Fitting a nanobody to a mycobacterial carrier domain

The surface we are looking at was a largely helical patch on a carrier domain-containing protein from Mycobacteriaceae, where acidic side chains surrounded a serine and a few small or aliphatic residues. The binder covering it was a nanobody.

The target: MNPIVLKFVRRRVPDAEVADFDKAIWDLDLDSLDIAEMVEVLEQEFSVNADLEKVDDCTSPAQIKDYFRALIGTE

The starting nanobody: QVQLQESGGGLVQPGGSLRLSCAASGTTISSLFMGWYRQAPGKERELVASINSYGFIGYAESVEGRFTISRDNVKNTLYLQMNSLKPEDTAMYYCRDLRSKSWGQGTQVTVSS

Predicted complex (target, then binder):
């Protein structure tokens, strides 16, 4: 899932790397549209349904990844 | 059950303005994650504006500075104010409740010289 998340982060921060996923969403200039589109792609790729209320409580791309990892059941 | 009804589309000249409305029933919209999508002929639907459960707003780069999303909690209605319209904005516009994944029926916007 790192390639998908990195694609959306790089729309705002062209030089972003996976190490930047610990930064706050607002520090990466991601907005609610960026998050909504990222979630939609992740849901389609992994055939899951995300709870956007829980996604809205995530403060970093790393936390969104951790939510989807648990949702997919790879833990 | 959430029902969404779009209105306000039409034919407009380049540089013109339209306001789209999305009336909701079966729920209150005040804390929903909602958005406006559009689909041009032969293209995929694209999200152009969103407002999340905390009220944080986002826009696609192609519409930022021209489109404004808002909610009127008294009327239970989501709006999209579209200014400085261009021919490439021509599409069927849909509102969506992104949490329940409910869609409206769509309203056509045509920008033609």
């Amino acid at each position: 899932m790192n390639p998908i998340v990195l694609k959306f982060v790089r729309r705002r921060v062209p030089d972003a790397e996976v190490a930047d996923f610990d930064k706050a969403i607002w520090d990466l200039d991601l907005d609610s549209l960026d998050i909504a589109e990222m979630v939609e792609v992740l849901e389609q790729e992994f055939s899951v349904n995300a709870d956007l209320e829980k996604v809205d409580d995530c403060t970093s791309p790393a936390q969104i990844k951790d939510y989807f990892r648990a949702l997919i059941g790879t833990e | 059950q959430v029902q969404l009804q779009e209105s306000g589309g039409g034919l407009v000249q380049p540089g013109g303005s339209l306001r789209l409305s999305c009336a909701a029933s079966g729920t209150t919209i005040s804390s929903l994650f909602m958005g406006w999508y559009r689909q041009a002929p032969g293209k995929e639907r694209e999200l152009v504006a969103s407002i999340n459960s905390y009220g944080f707003i986002g826009y696609a780069e192609s519409v930022e500075g021209r489109f404004t999303i808002s909610r009127d909690n008294v009327k239970n209605t989501l709006y999209l104010q579209m200014n400085s319209l261009k021919p490439e904005d021509t599409a069927m516009y849909y509102c969506r409740d992104l949490r329940s994944k409910s869609w409206g029926q769509g309203t056509q916007v045509t920008v033609s010289s």

Numbering runs sequentially along each chain, without antibody conventions. Every structure and binding change you will meet was predicted by computation, and none was observed.

At the start, the binder's CDR2 lay along target D31, S32 and L33 and reached D56 and D57, while CDR3 paired basic residues with target E40, E43 and E53. Each step edited the best design so far, which I'll call the reference.

Step 1. The F33L, S53A, I57L, G58S variant was evaluated, and the predicted verdict was strongly detrimental. No reliable pose emerged. In the reference, CDR1's F33 had rested on target S32, A36, L52 and D56, while CDR2's S53 hydrogen-bonded to D56 and the G58 backbone to S32. Shrinking the ring or removing the hydroxyl could have hurt, but we cannot single out either.

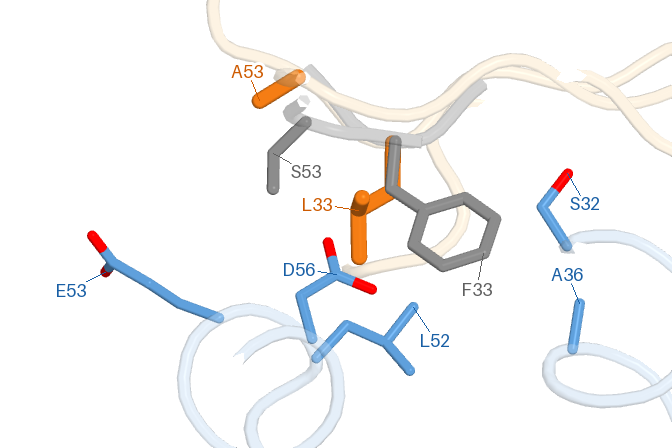
F33L and S53A, overlaid on the earlier pose near target S32, A36, L52 and D56, with old side chains gray, new ones orange and target residues blue. These views use one predicted model apiece and draw its polar contacts as dashes; the text goes by what most predictions agree on, which may be fewer bonds.

Step 2. Within the binder, I29V, N52P, Y54F and K101R sharply decreased predicted affinity, leaving the pose uncertain. I29 had made no lasting contact, but N52 had lain against target S32 and D56, Y54 had hydrogen-bonded to D57, and K101 had paired with E43. Proline may have distorted CDR2, and phenylalanine lacked tyrosine's hydroxyl.

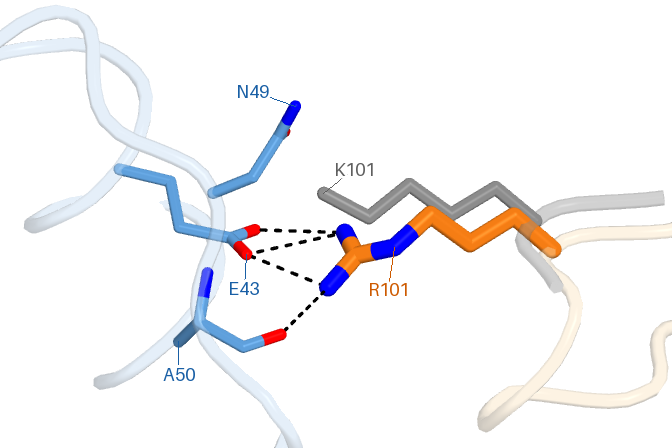
K101R beside target E43, N49 and A50.

Step 3. Upon I57F, the modelled complex formed about as readily. Both side chains only grazed target D31 and S32, so the ring apparently found nothing more to hold at this CDR2 position.

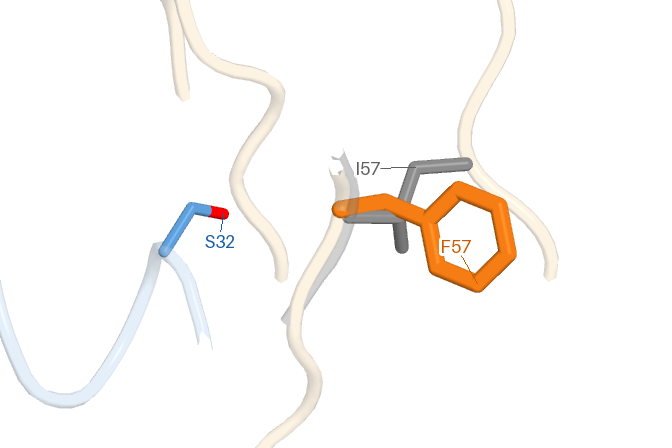
I57F beside target S32.

Step 4. For F56M, I57T, L98F and K101R, the computed verdict was inconsequential. M56 added packing on target D31 and S32, T57 stayed peripheral, and F98 in CDR3 settled against A36 and L52. R101 kept the E43 salt bridge, trading a hydrogen bond to N49 for one to the A50 backbone. Binder Y54 lost its bond to D57, perhaps offsetting these gains. The reference stood.

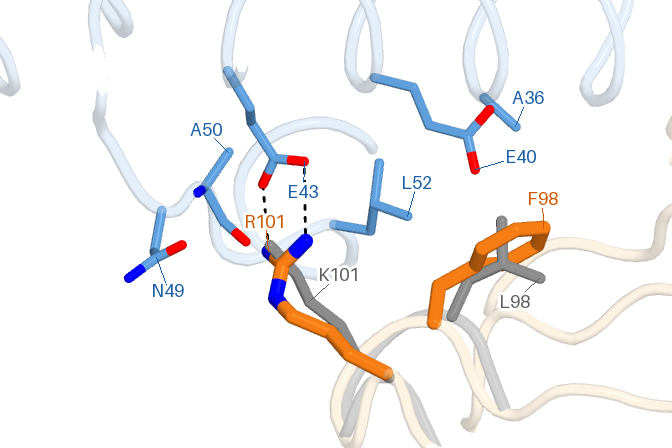
K101R and L98F among target A36, E43, N49, A50 and L52.

Step 5. Together, S50A, I51N, N52G and L98Y greatly lowered the binder's expected affinity, and the model could not place it with confidence. I51 and L98 had hardly met the target, whereas S50 had hydrogen-bonded to target S32 and the L33 backbone. Losing that hydroxyl along with the N52 side chain plausibly undermined CDR2.

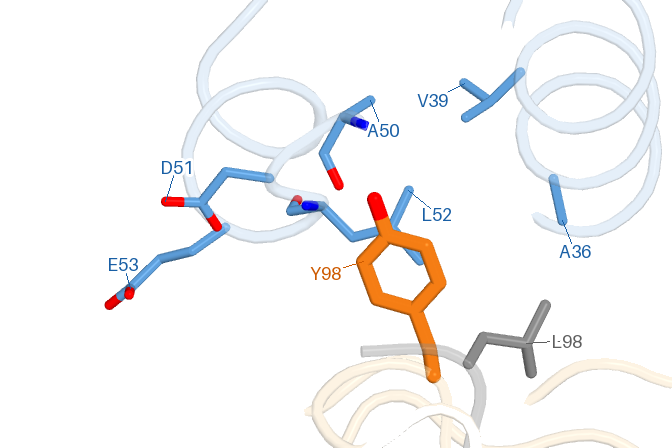
L98Y, overlaid on the earlier pose near target A36 and L52.

Step 6. Upon N52I and F56S, the complex was predicted to form less readily. I52 still touched target S32 but no longer D56, and S56 kept its backbone bond to S32. Nearby, binder S53 lost its backbone bond to D56, and F33 slid from S32 and A36 toward E53. A hydrophobic branch may have suited that aspartate less well than an amide.

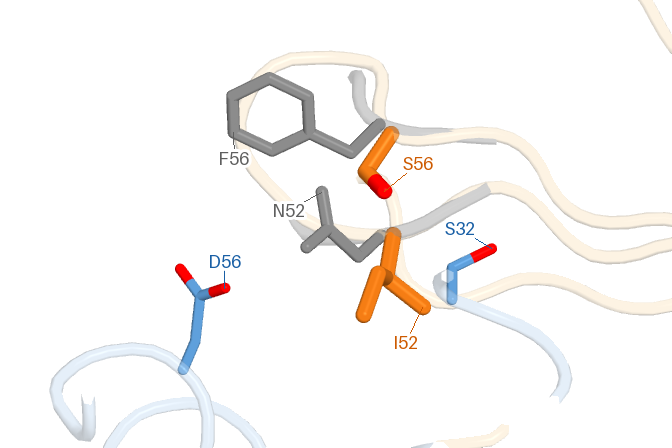
N52I and F56S beside target S32 and D56.

Step 7. The I57L, Y59V variant came next, with a predicted verdict of beneficial, and it became the reference. Position 57 went from brushing the target to forming a backbone-to-backbone hydrogen bond with S32, while V59 retained the backbone bond to D31. The pair seemingly seated the CDR2 main chain better, even though binder R96 lost its salt bridge to E40.

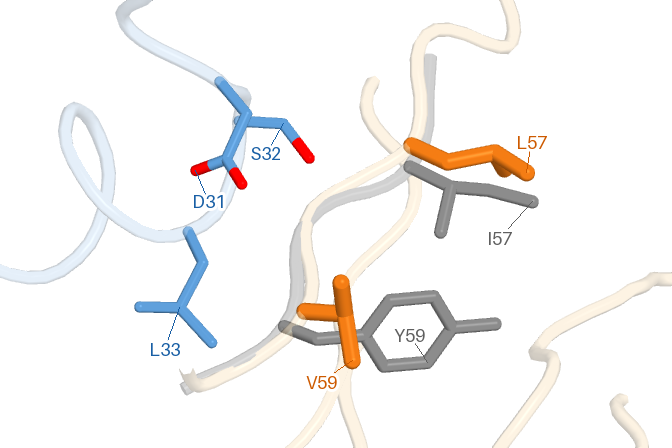
Y59V and I57L along target D31, S32 and L33.

Step 8. Within the binder, Y54K, F56M, R99F and K101R increased modelled affinity, and all were carried forward. K54 replaced a hydrogen bond to target D57 with a salt bridge. F99 gave up arginine's salt bridges to D51 and E53 and lay across L52, E53 and D56, while binder L98 gained packing on L52. M56 and R101 made the same contacts as in the neutral step 4, which hints that K54 or F99 mattered, although the background had also changed.

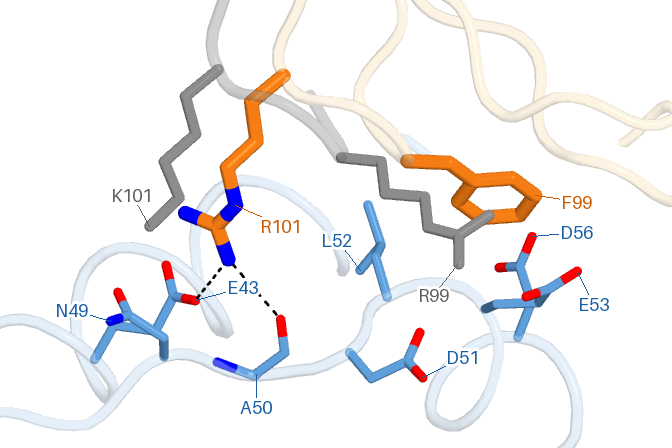
R99F and K101R near target E43, A50, L52, E53 and D56.

Step 9. Upon F33Y, G58L, F99L and R101I, the computed complex formed far less readily, with no dependable pose. These edits altered both rings that had covered target L52, added bulk beside S32 and removed the charge facing E43. Any of those could have contributed.

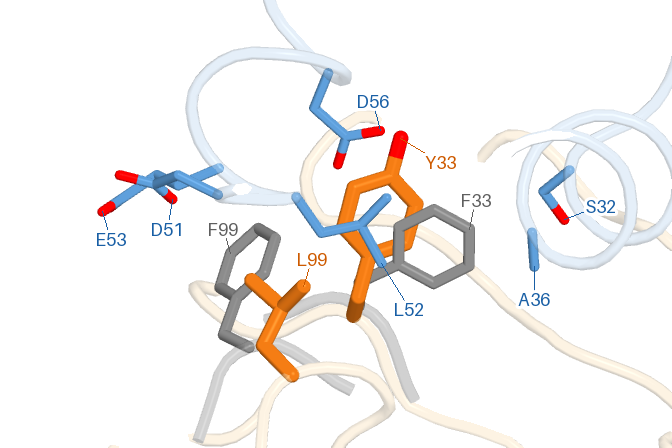
F33Y and F99L, overlaid on the earlier pose near target A36, L52 and D56.

Step 10. For S50A, K54R, L57T and F99R, the predicted verdict was heavily detrimental. R54 preserved the D57 salt bridge, but A50 merely touched target S32 and L33 where serine had hydrogen-bonded, and T57 lost the backbone bond to S32. R99 held only L52, and binder N52 and M56 lost packing as well. The hold around target S32 appeared to have loosened broadly.

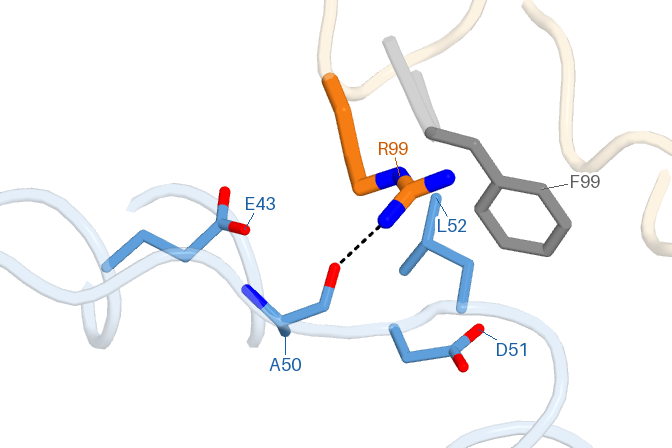
F99R near target D51 and L52, with the old binder overlaid on the new pose.

Step 11. Within the binder, L57M and R101P cut predicted affinity steeply and left the pose unresolved. L57 had bonded to target S32, and R101 to E43 and A50. Proline could replace neither of arginine's interactions and may also have bent CDR3.

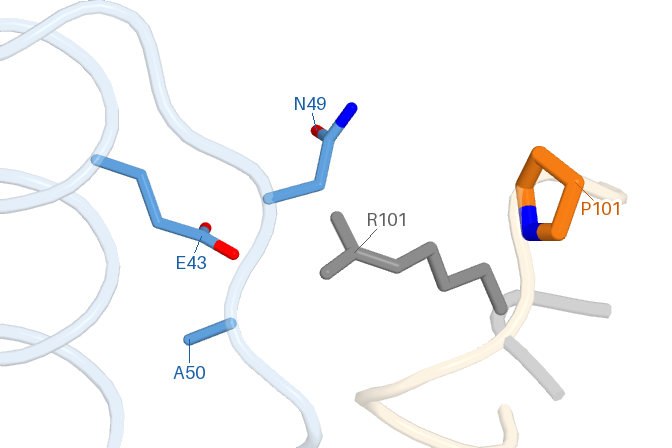
R101P, overlaid on the earlier pose near target E43, N49 and A50.

Step 12. Upon R101Y alone, the modelled complex formed much less readily. Tyrosine found no stable contact where arginine had held target E43 and the A50 backbone. Binder L98 also left L52, and F99 left E53 and D56, though K54 gained packing on D56. I infer that a positive charge here anchored CDR3.

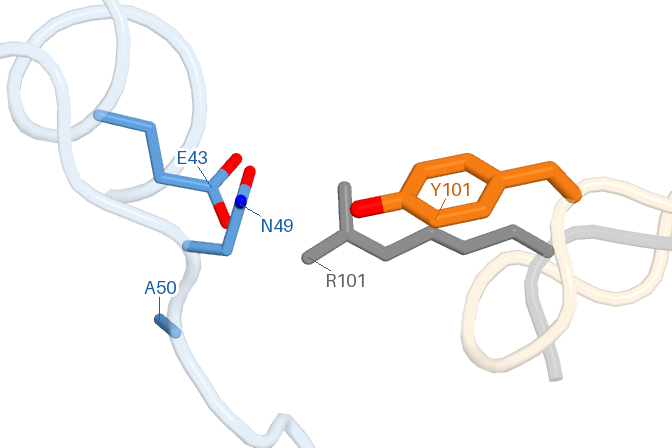
R101Y beside target E43, N49 and A50.

Step 13. The M56V, F99W variant drew a computed verdict of strongly detrimental. V56 kept the backbone bond to target S32 but lost methionine's packing on D31 and S32. W99 covered L52 and E53 but missed D56. Valine may have been too short, or tryptophan too broad.

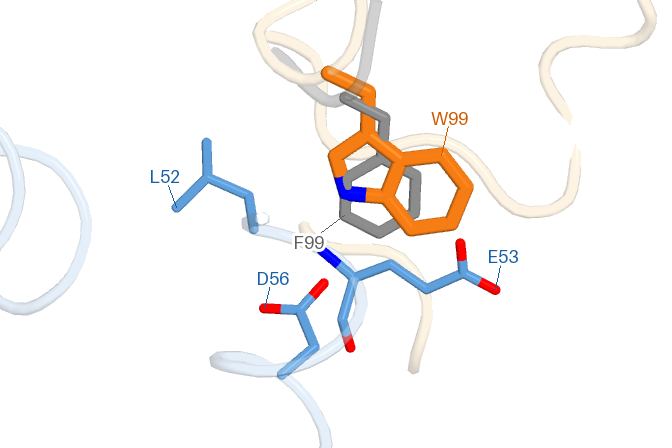
F99W against target L52, E53 and D56.

Step 14. Within the binder, L32S increased predicted affinity and gave us a new reference. This CDR1 position made no persistent contact with the target as either leucine or serine, so contacts did not explain the gain. An indirect effect on the loop carrying F33 is one possibility.

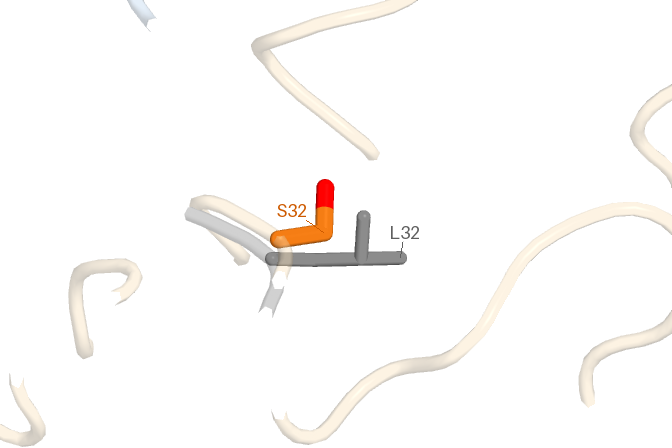
L32S in the binder, with no target residue close enough to draw.

Step 15. Upon S50R and R101Y, the complex was expected to form far less readily, and no convincing pose was found. Arginine may have crowded the spot where serine had bonded to target S32 and L33. However, R101Y had already been costly alone, so the share due to S50R remained unknown.

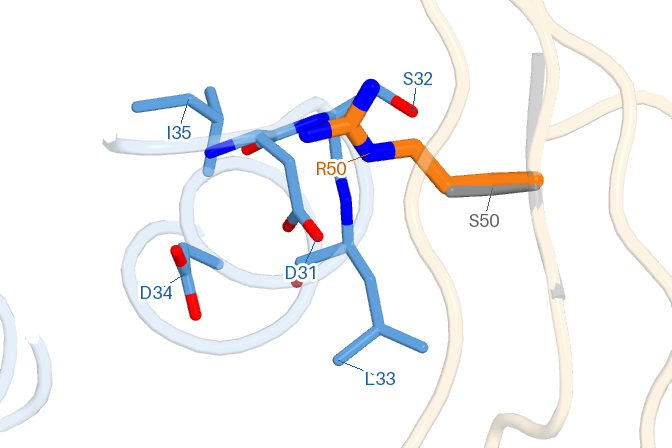
S50R, overlaid on the earlier pose near target D31, S32 and L33.

Step 16. For G58H, the predicted verdict was severely detrimental, again without a trustworthy pose. Glycine had bonded to target S32 through its backbone. The variants with serine or leucine here had lost the pose too, suggesting that this stretch needed glycine's small size or backbone freedom.

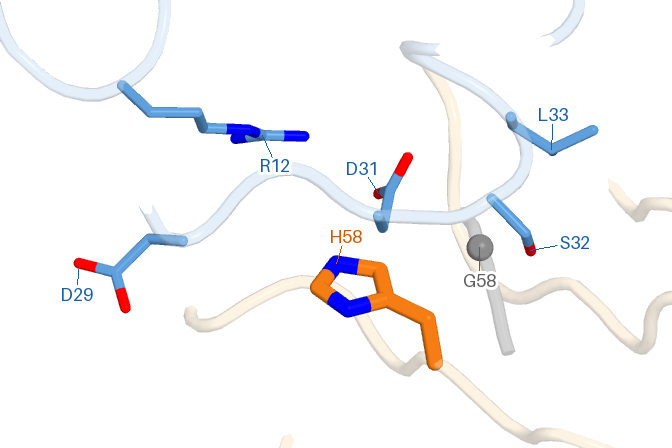
G58H, overlaid on the earlier pose near target R12, D31, S32 and L33.

The best design was therefore the reference from step 14, carrying L32S, Y54K, F56M, I57L, Y59V, R99F and K101R. Its modelled interface was confident, and its predicted binding was far better than at the start.

The final nanobody: QVQLQESGGGLVQPGGSLRLSCAASGTTISSSFMGWYRQAPGKERELVASINSKGMLGVAESVEGRFTISRDNVKNTLYLQMNSLKPEDTAMYYCRDLFSRSWGQGTQVTVSS

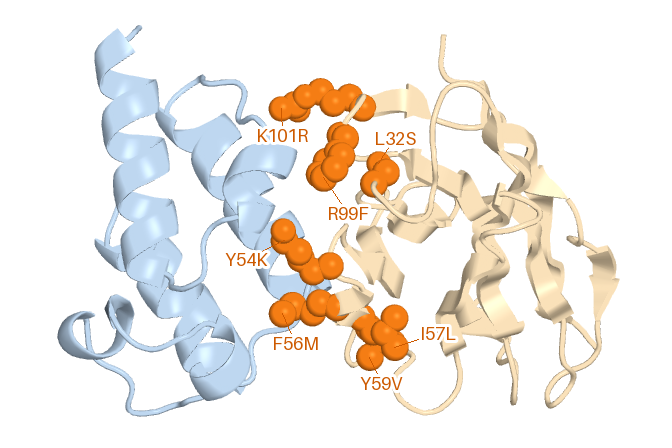
The whole final complex, with the target pale blue, the binder pale orange and side chains that differ from the start as orange spheres.

So what does this target want? The predictions favor a CDR2 backbone, from 56 to 59, running closely along target D31 and S32, with methionine at 56, leucine at 57 and glycine at 58. They favor small polar side chains nearby: binder S50 for target S32 and L33, and binder N52 and S53 for D56. Binder F33 and F99, helped by L98, cover target L52, and positive charges at binder 54 and 101 meet D57 and E43. Serine is preferred to leucine at binder 32, for reasons unknown.

The clearest things to avoid, each tested alone, are histidine at 58 and trading the charge at 101 for tyrosine. Combined edits also caution against stripping the polar groups from 50, 52 and 53 or replacing the phenylalanines at 33 and 99. Acidic as this surface is, the predictions do not demand a salt bridge to every carboxylate, since the design improved while giving up those to E40, D51 and E53.